Engineer: The target is a glyoxalase-like domain-containing protein from Actinomycetes: MAHIGSVVLKVADARRAAEFWTRTLDYELVNGPIGDESPVLAPKDGNGPTITLDEDDRTHLDLHVTGEAALRAEVERLIGLGAVRVPWTYPPGAGFVVLADTEGNAFCVVDTGQN

The starting minibinder is: QKKKTKLDKYMERKLEALVEISDSEEEVEKKFEAFFEEYLGAPNPVKRRMKRIKKKYKKKFKKKLAKQ

This is the structural model for those sequences.
Amino acid sequence: MAHIGSVVLKVADARRAAEFWTRTLDYELVNGPIGDESPVLAPKDGNGPTITLDEDDRTHLDLHVTGEAALRAEVERLIGLGAVRVPWTYPPGAGFVVLADTEGNAFCVVDTGQN
Amino acid sequence: QKKKTKLDKYMERKLEALVEISDSEEEVEKKFEAFFEEYLGAPNPVKRRMKRIKKKYKKKFKKKLAKQ
């Protein structure tokens, strides 16, 4: 069964948002705000999902599972509950699936066991 | 003894090809940027894995230039 691994927030200015959120929550930046990657904030006590600040994607949940078989099984279970696949161009061995919930909100299920 | 995944093999094949045809750091940076454009919306764990492989092939390219 999946768990919430990250809350992905759509932001206009990821550096500004990181300053706000690390001052708002007891969270710290775990990959620097410098570079071409979305910043990731993690709880300092290790309890809870990360927050990913994304300038290029919409706000959504990333659900995590461990293992390719677990990913396939969880996606099938979620579709049986009413989720639908969202068209997406995957690289071979992508290790994630994009779905929409019953309300049309896109979310991802990600196999984090690949390291 | 880490096994390569399908994603690893795909990434390595694509980036190796770009390294082979590039003759300058500017050229390889532009080609890598264009290749990664399609994956900007991927989940962060997937992008981090891709970035590790990207760094490996940037080092490989620098070694190629040093042999000139």

Analyst: All structures and binding effects discussed here are predicted by computation, not measured.

Engineer: What does Pro45Arg do, near the start of the binder's third helix?

Analyst: The modelled interface is about as good as before, so the starting design remains the parent. Proline only grazes the target's Val110 and Thr112, whereas arginine rests against both. Elsewhere, binder Ala42 gains contact with target Trp88 and binder Lys51 shifts toward target Asp36, with no net benefit.

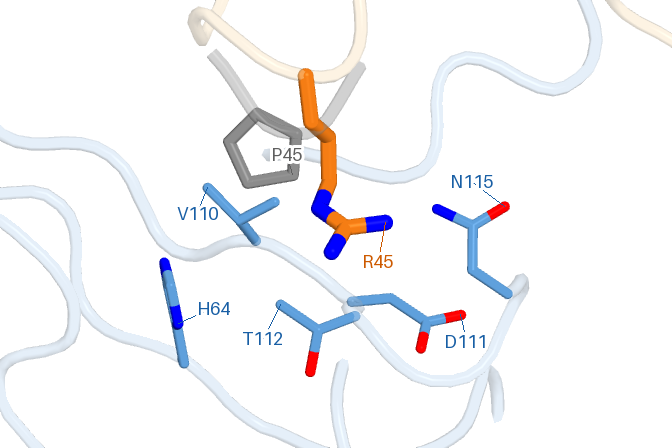
Pro45Arg near target Val110 and Thr112, with the old side chain gray, the new one orange and target residues blue. The close-ups each come from a single predicted structure, whose polar contacts are dashed; the text goes by what most predictions agree on, which may be fewer bonds.

Engineer: And Pro43Lys, in the loop before that helix?

Analyst: This candidate is far less likely to bind, by the model, and is dropped. Pro43 sits against the target's Phe96, Cys108 and Val110, and with lysine the binder has no reliable placement. A long, charged chain probably suits that nonpolar patch poorly, and the loop also loses proline's rigidity.

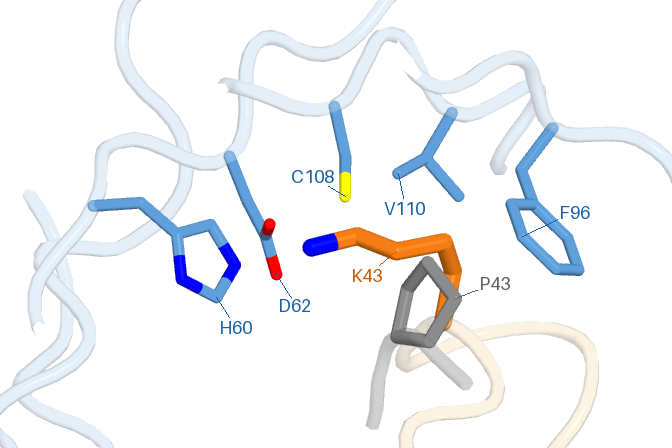
Pro43Lys overlaid on the parent's pose, with target Phe96, Cys108 and Val110.

Engineer: How does Thr5Ser + Val46Asp + Lys51Arg fare?

Analyst: It is expected to be a much weaker binder, so the parent stays. In the parent, Thr5 has no steady contact, Val46 leans on target Phe96, and Lys51 forms a salt bridge with target Glu37. No dependable complex emerges for the candidate. Placing a carboxylate against an aromatic ring is a plausible cause, but Val46Asp is not tested alone.

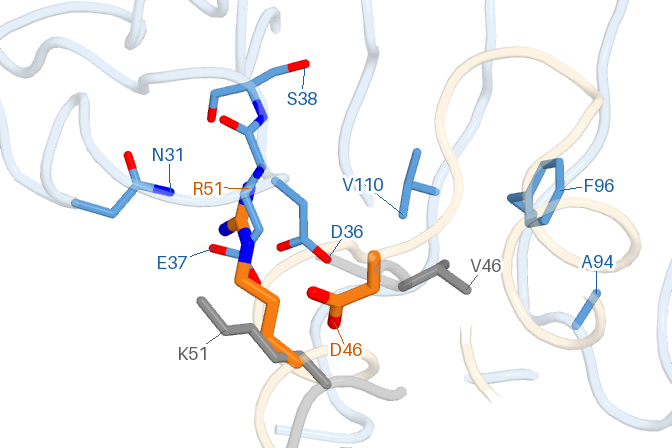
Val46Asp and Lys51Arg on the parent's pose, with target Phe96, Asp36 and Glu37.

Engineer: What about Arg48Gln, in the third helix?

Analyst: The modelled interface improves, and this becomes the parent. Arginine has no consistent partner, while glutamine brushes the target's Asn31, Glu37, Ser38 and Val40. Binder Asn44 also now lies against target Thr52 and hydrogen-bonds to it, while its backbone bonds to target Asp62. The shorter, neutral side chain may let the start of the helix settle more closely.

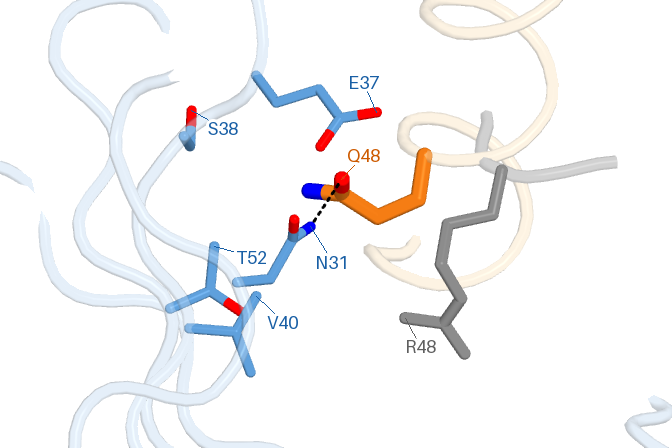
Arg48Gln with target Asn31, Glu37, Ser38, Val40 and Thr52.

Engineer: What comes of Leu40Lys + Pro43Lys + Arg52Tyr?

Analyst: Binding becomes far less likely, by the model, and none of these is kept. The parent's Leu40 lightly touches target Asp56 and Asp57, and its Arg52 just reaches target Glu37. The candidate cannot be positioned with confidence. Pro43Lys is already very damaging alone and could explain this, so little can be learned about the other substitutions.

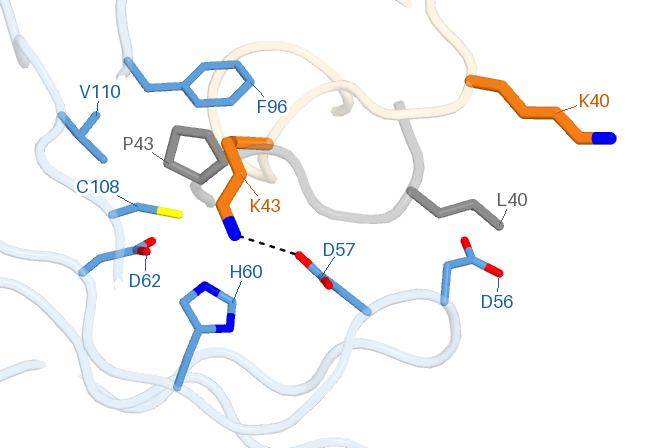
Leu40Lys and Pro43Lys with target Asp56, Asp57, Phe96, Cys108 and Val110.

Engineer: And Lys47Ile + Lys58Met, both in the third helix?

Analyst: A much weaker binder is expected, and the parent stands. Lys47 forms salt bridges with target Asp54 and Asp57, as Lys58 does with target Asp36. Nonpolar replacements cannot pair with these acids, which probably explains why no convincing bound arrangement appears. Which lysine matters more is unresolved.

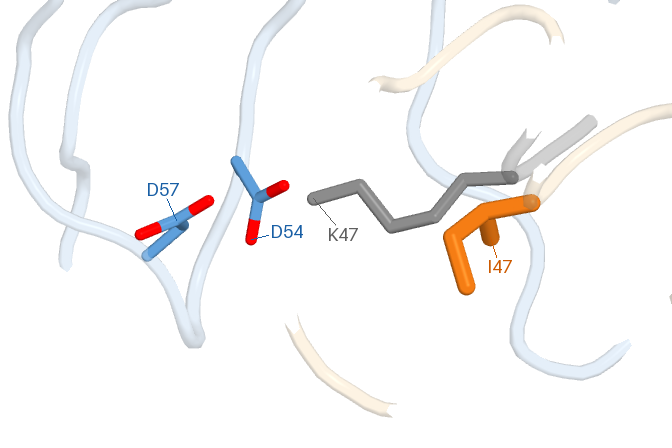
Lys47Ile beside target Asp54 and Asp57.

Engineer: What happens with Leu40Ile + Lys55Arg?

Analyst: This candidate is expected to be a stronger binder, and both substitutions carry forward. In the loop, isoleucine fits against target Asp56 and Asp57, which leucine only skims. In the third helix, Arg55 makes a salt bridge to target Glu37, where lysine has no lasting contact. Either isoleucine's branching near the backbone or arginine's longer reach could be responsible, or both.

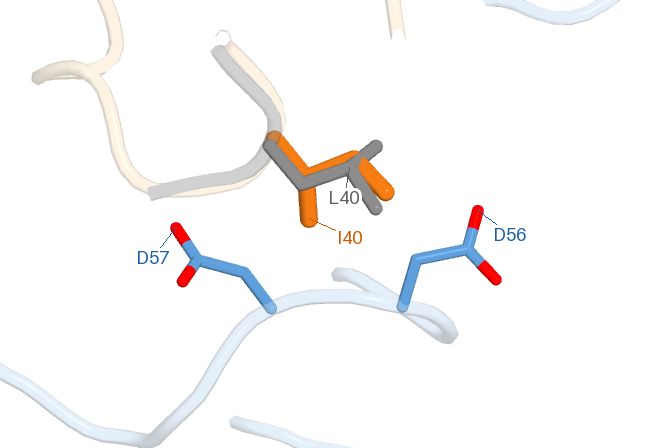
Leu40Ile beside target Asp56 and Asp57.

Engineer: How about Ile40Leu + Ala42Gly, in that same loop?

Analyst: The modelled interface deteriorates sharply, so both are discarded. Leucine again makes only glancing contact with target Asp56 and Asp57. Glycine lacks the methyl group that Ala42 sets against target Phe96, and it may also loosen the loop. Binder Tyr39 loses contact with target Trp88, and gains along the third helix do not compensate. The effects of the two substitutions cannot be separated.

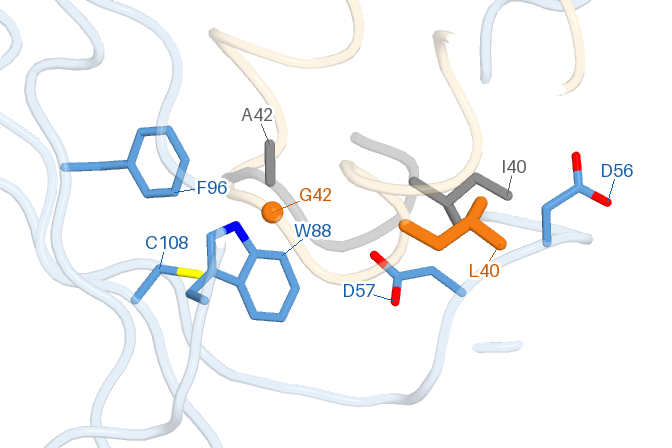
Ile40Leu and Ala42Gly with target Asp56, Asp57, Trp88 and Phe96.

Engineer: What does Asn44Ala do, at the start of the third helix?

Analyst: It makes the design more likely to bind, by the model, and joins the parent. Alanine gives up the hydrogen bond to target Thr52 but still nestles against that residue, and the backbone bond to target Asp62 survives. The contacts alone do not explain the gain. Perhaps asparagine's hydrogen bond does not repay the cost of taking its amide out of water.

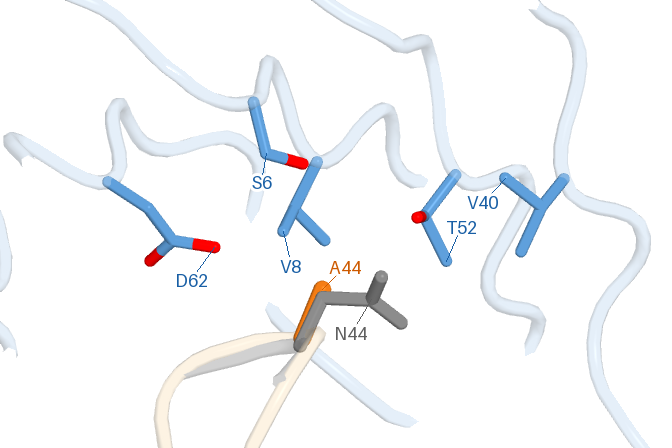
Asn44Ala among target Val8, Val40, Thr52 and Asp62.

Engineer: And Lys3Met + Pro43Leu + Gln48Leu?

Analyst: The expectation is a far weaker binder, and the candidate is set aside. In the parent, Lys3 has no regular partner, Gln48 grazes target Asn31, Glu37 and Val40, and Pro43 occupies the nonpolar patch. The candidate's placement is too uncertain to read new contacts. Since leucine is also nonpolar, proline's shape may matter at position 43, though the accompanying substitutions could be to blame.

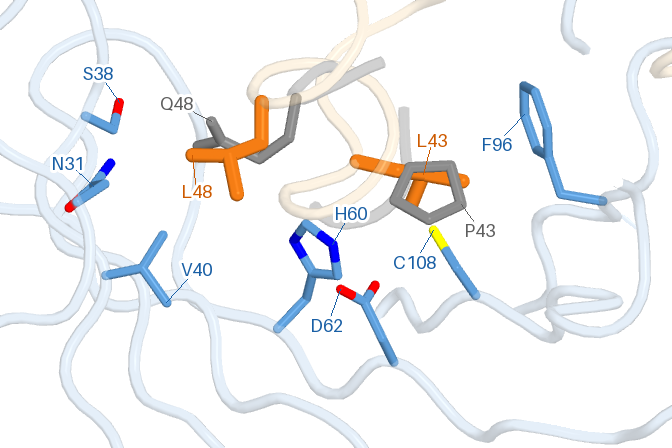
Pro43Leu and Gln48Leu superimposed on the parent's pose, with target Asn31, Val40, Phe96 and Cys108.

Engineer: What is the effect of Ala42Glu, in the loop?

Analyst: By the model, this candidate is much less likely to bind, so alanine stays. Its methyl group lies against target Trp88 and Phe96, and glutamate yields no trustworthy complex. This aromatic surface probably accommodates a larger, negatively charged group poorly.

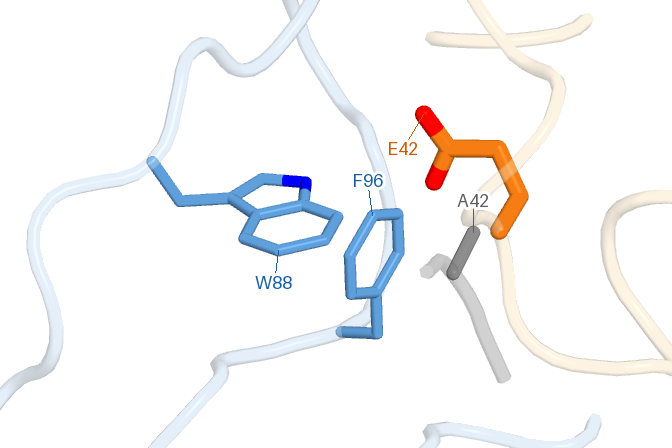
Ala42Glu beside target Trp88 and Phe96.

Engineer: What about Met11Phe + Pro45Ile, in the first and third helices?

Analyst: Expected binding is essentially unchanged, and neither is adopted. Phe11 reaches target Pro91, which methionine does not steadily touch. Ile45 keeps proline's contact with target Val110 and adds target Thr112. Here, covering more of the target brings no clear advantage.

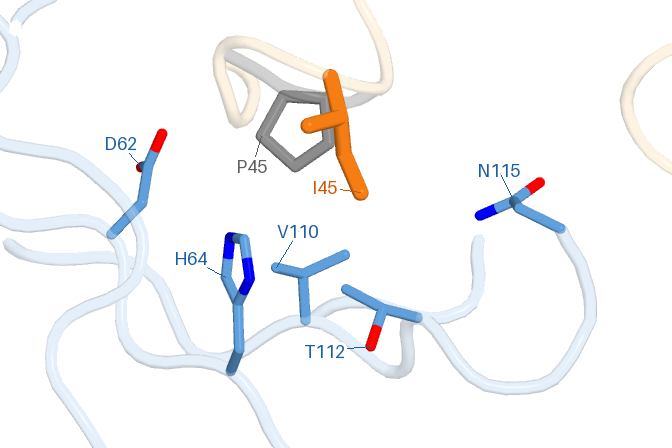
Pro45Ile near target Val110, Thr112 and Asn115.

Engineer: How does Lys2His + Gly41His + Ala42Ile turn out?

Analyst: The modelled interface deteriorates, and the parent is retained. Binder position 2 has no stable contact either way. His41 lies against target Asp57 and Arg58 and hydrogen-bonds to the former, replacing glycine's faint contacts, while Ile42 still meets target Trp88 and Phe96. Nothing there clearly accounts for the decline, although the added bulk may strain the loop.

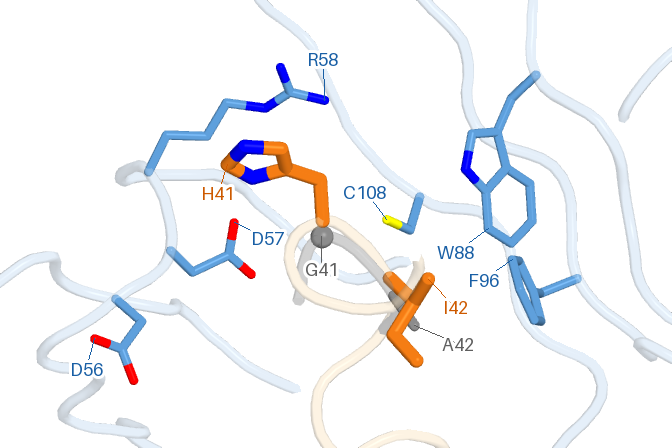
Gly41His and Ala42Ile with target Asp57, Arg58, Trp88 and Phe96.

Engineer: And Lys2Arg + Glu38Arg + Pro45Ile?

Analyst: A stronger binder is expected, and all three enter the parent. Binder position 2 remains without a partner. Arg38 just touches target Trp88, where glutamate brushes both it and target Thr89. Ile45 keeps the contact with target Val110 and adds target Asn115. Replacing an acid with a base may suit this acidic site, but no substitution can take the credit, especially as Pro45Ile brings no gain alongside Met11Phe.

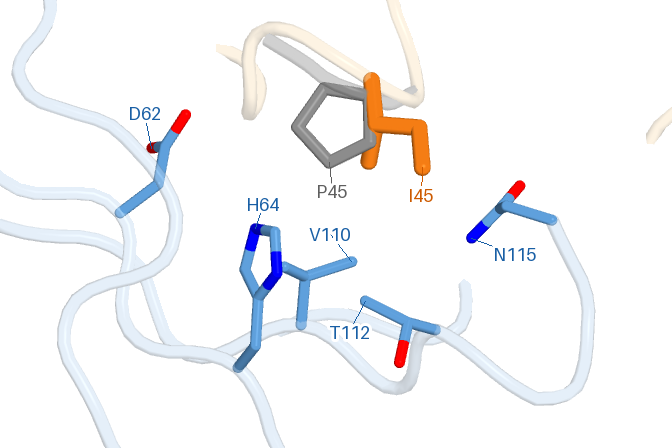
Pro45Ile with target His64, Val110, Thr112 and Asn115.

Engineer: What does Met50Ala do, in the third helix?

Analyst: The design becomes less likely to bind, by the model, so methionine remains. Its light contact with target Pro91 disappears. Binder Lys6 also loses target Pro92, and binder Ile40 loses target Asp56, although binder Arg38 and Gly41 gain contacts. Such scattered shifts suggest that methionine helps hold the binder's contact surfaces in register.

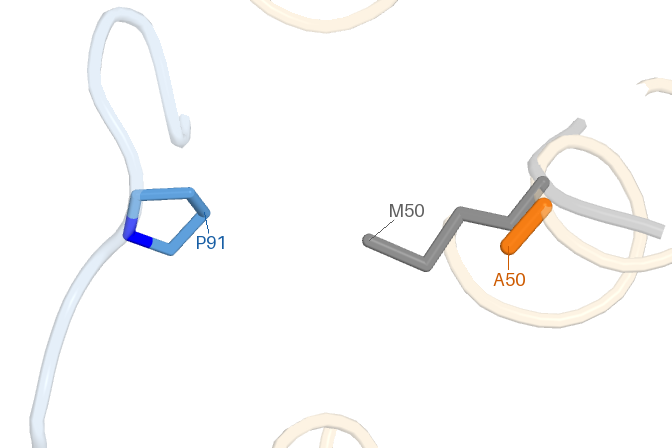
Met50Ala near target Pro91.

Engineer: How about Glu25Lys + Arg49Lys, in the second and third helices?

Analyst: The modelled interface holds about level, and the parent is unchanged. Neither residue at binder position 25 engages the target. Lys49 preserves arginine's hydrogen bond to the backbone of target Gln114 and adds one to target Asn115, so either basic side chain seems to serve.

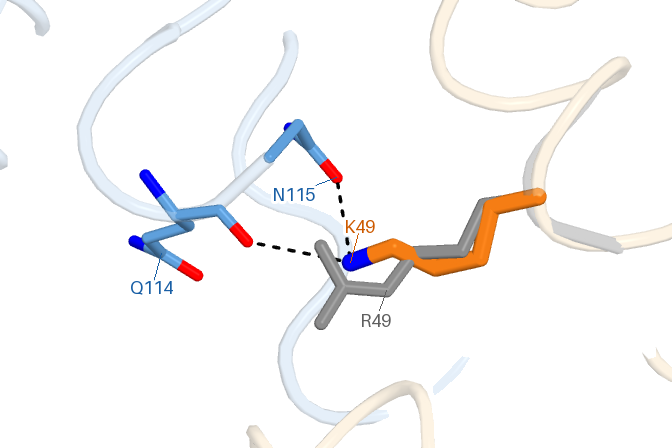
Arg49Lys beside target Gln114 and Asn115.

Engineer: And Gln1Asn, at the binder's amino terminus?

Analyst: It is about as likely to bind as the parent, by the model, and is not carried forward. Neither amide makes a persistent contact with the target, so shortening the side chain plausibly matters little.

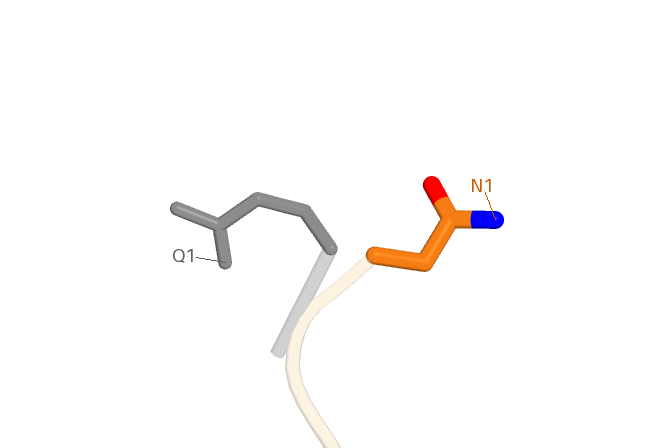
Gln1Asn, with no target residue close enough to be drawn.

Engineer: Which design is best overall?

Analyst: It carries Lys2Arg + Glu38Arg + Leu40Ile + Asn44Ala + Pro45Ile + Arg48Gln + Lys55Arg. It is expected to be a far stronger binder than the starting design, and its interface is predicted with confidence.

Its sequence is: QRKKTKLDKYMERKLEALVEISDSEEEVEKKFEAFFERYIGAPAIVKQRMKRIKRKYKKKFKKKLAKQ

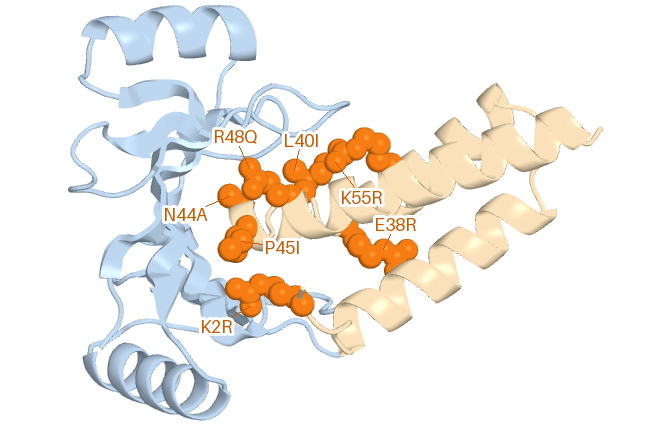
The whole final complex, with the target pale blue, the binder pale orange and side chains that differ from the start as orange spheres.

Engineer: What does this target want from a binder?

Analyst: The predictions favor a compact, nonpolar stretch where the binder's loop enters its third helix. Ala42, Pro43 and Val46 together cover the target's Trp88, Phe96, Cys108 and Val110. Alanine is preferred to asparagine at binder position 44, against target Thr52, and glutamine to arginine at 48. Position 45 is more permissive, accepting proline, arginine or isoleucine. On the flanks, binder Ile40 meets target Asp56 and Asp57, while binder Lys6, Leu7, Tyr10 and Tyr39 gather around the target's Pro91 loop, with binder Met50 apparently in support.

Along the third helix, they favor long, basic side chains facing the target's acids: binder Lys47 toward Asp54 and Asp57, and binder Lys51, Lys54 and Arg55 toward Asp36 and Glu37.

They disfavor glutamate at binder position 42, lysine at 43 and alanine at 50. With less certainty, because the substitutions come in groups, they also argue against aspartate at 46, glycine at 42, extra bulk across 41 to 43, and nonpolar replacements for the salt-bridging lysines. Added contacts alone are a poor guide to predicted binding.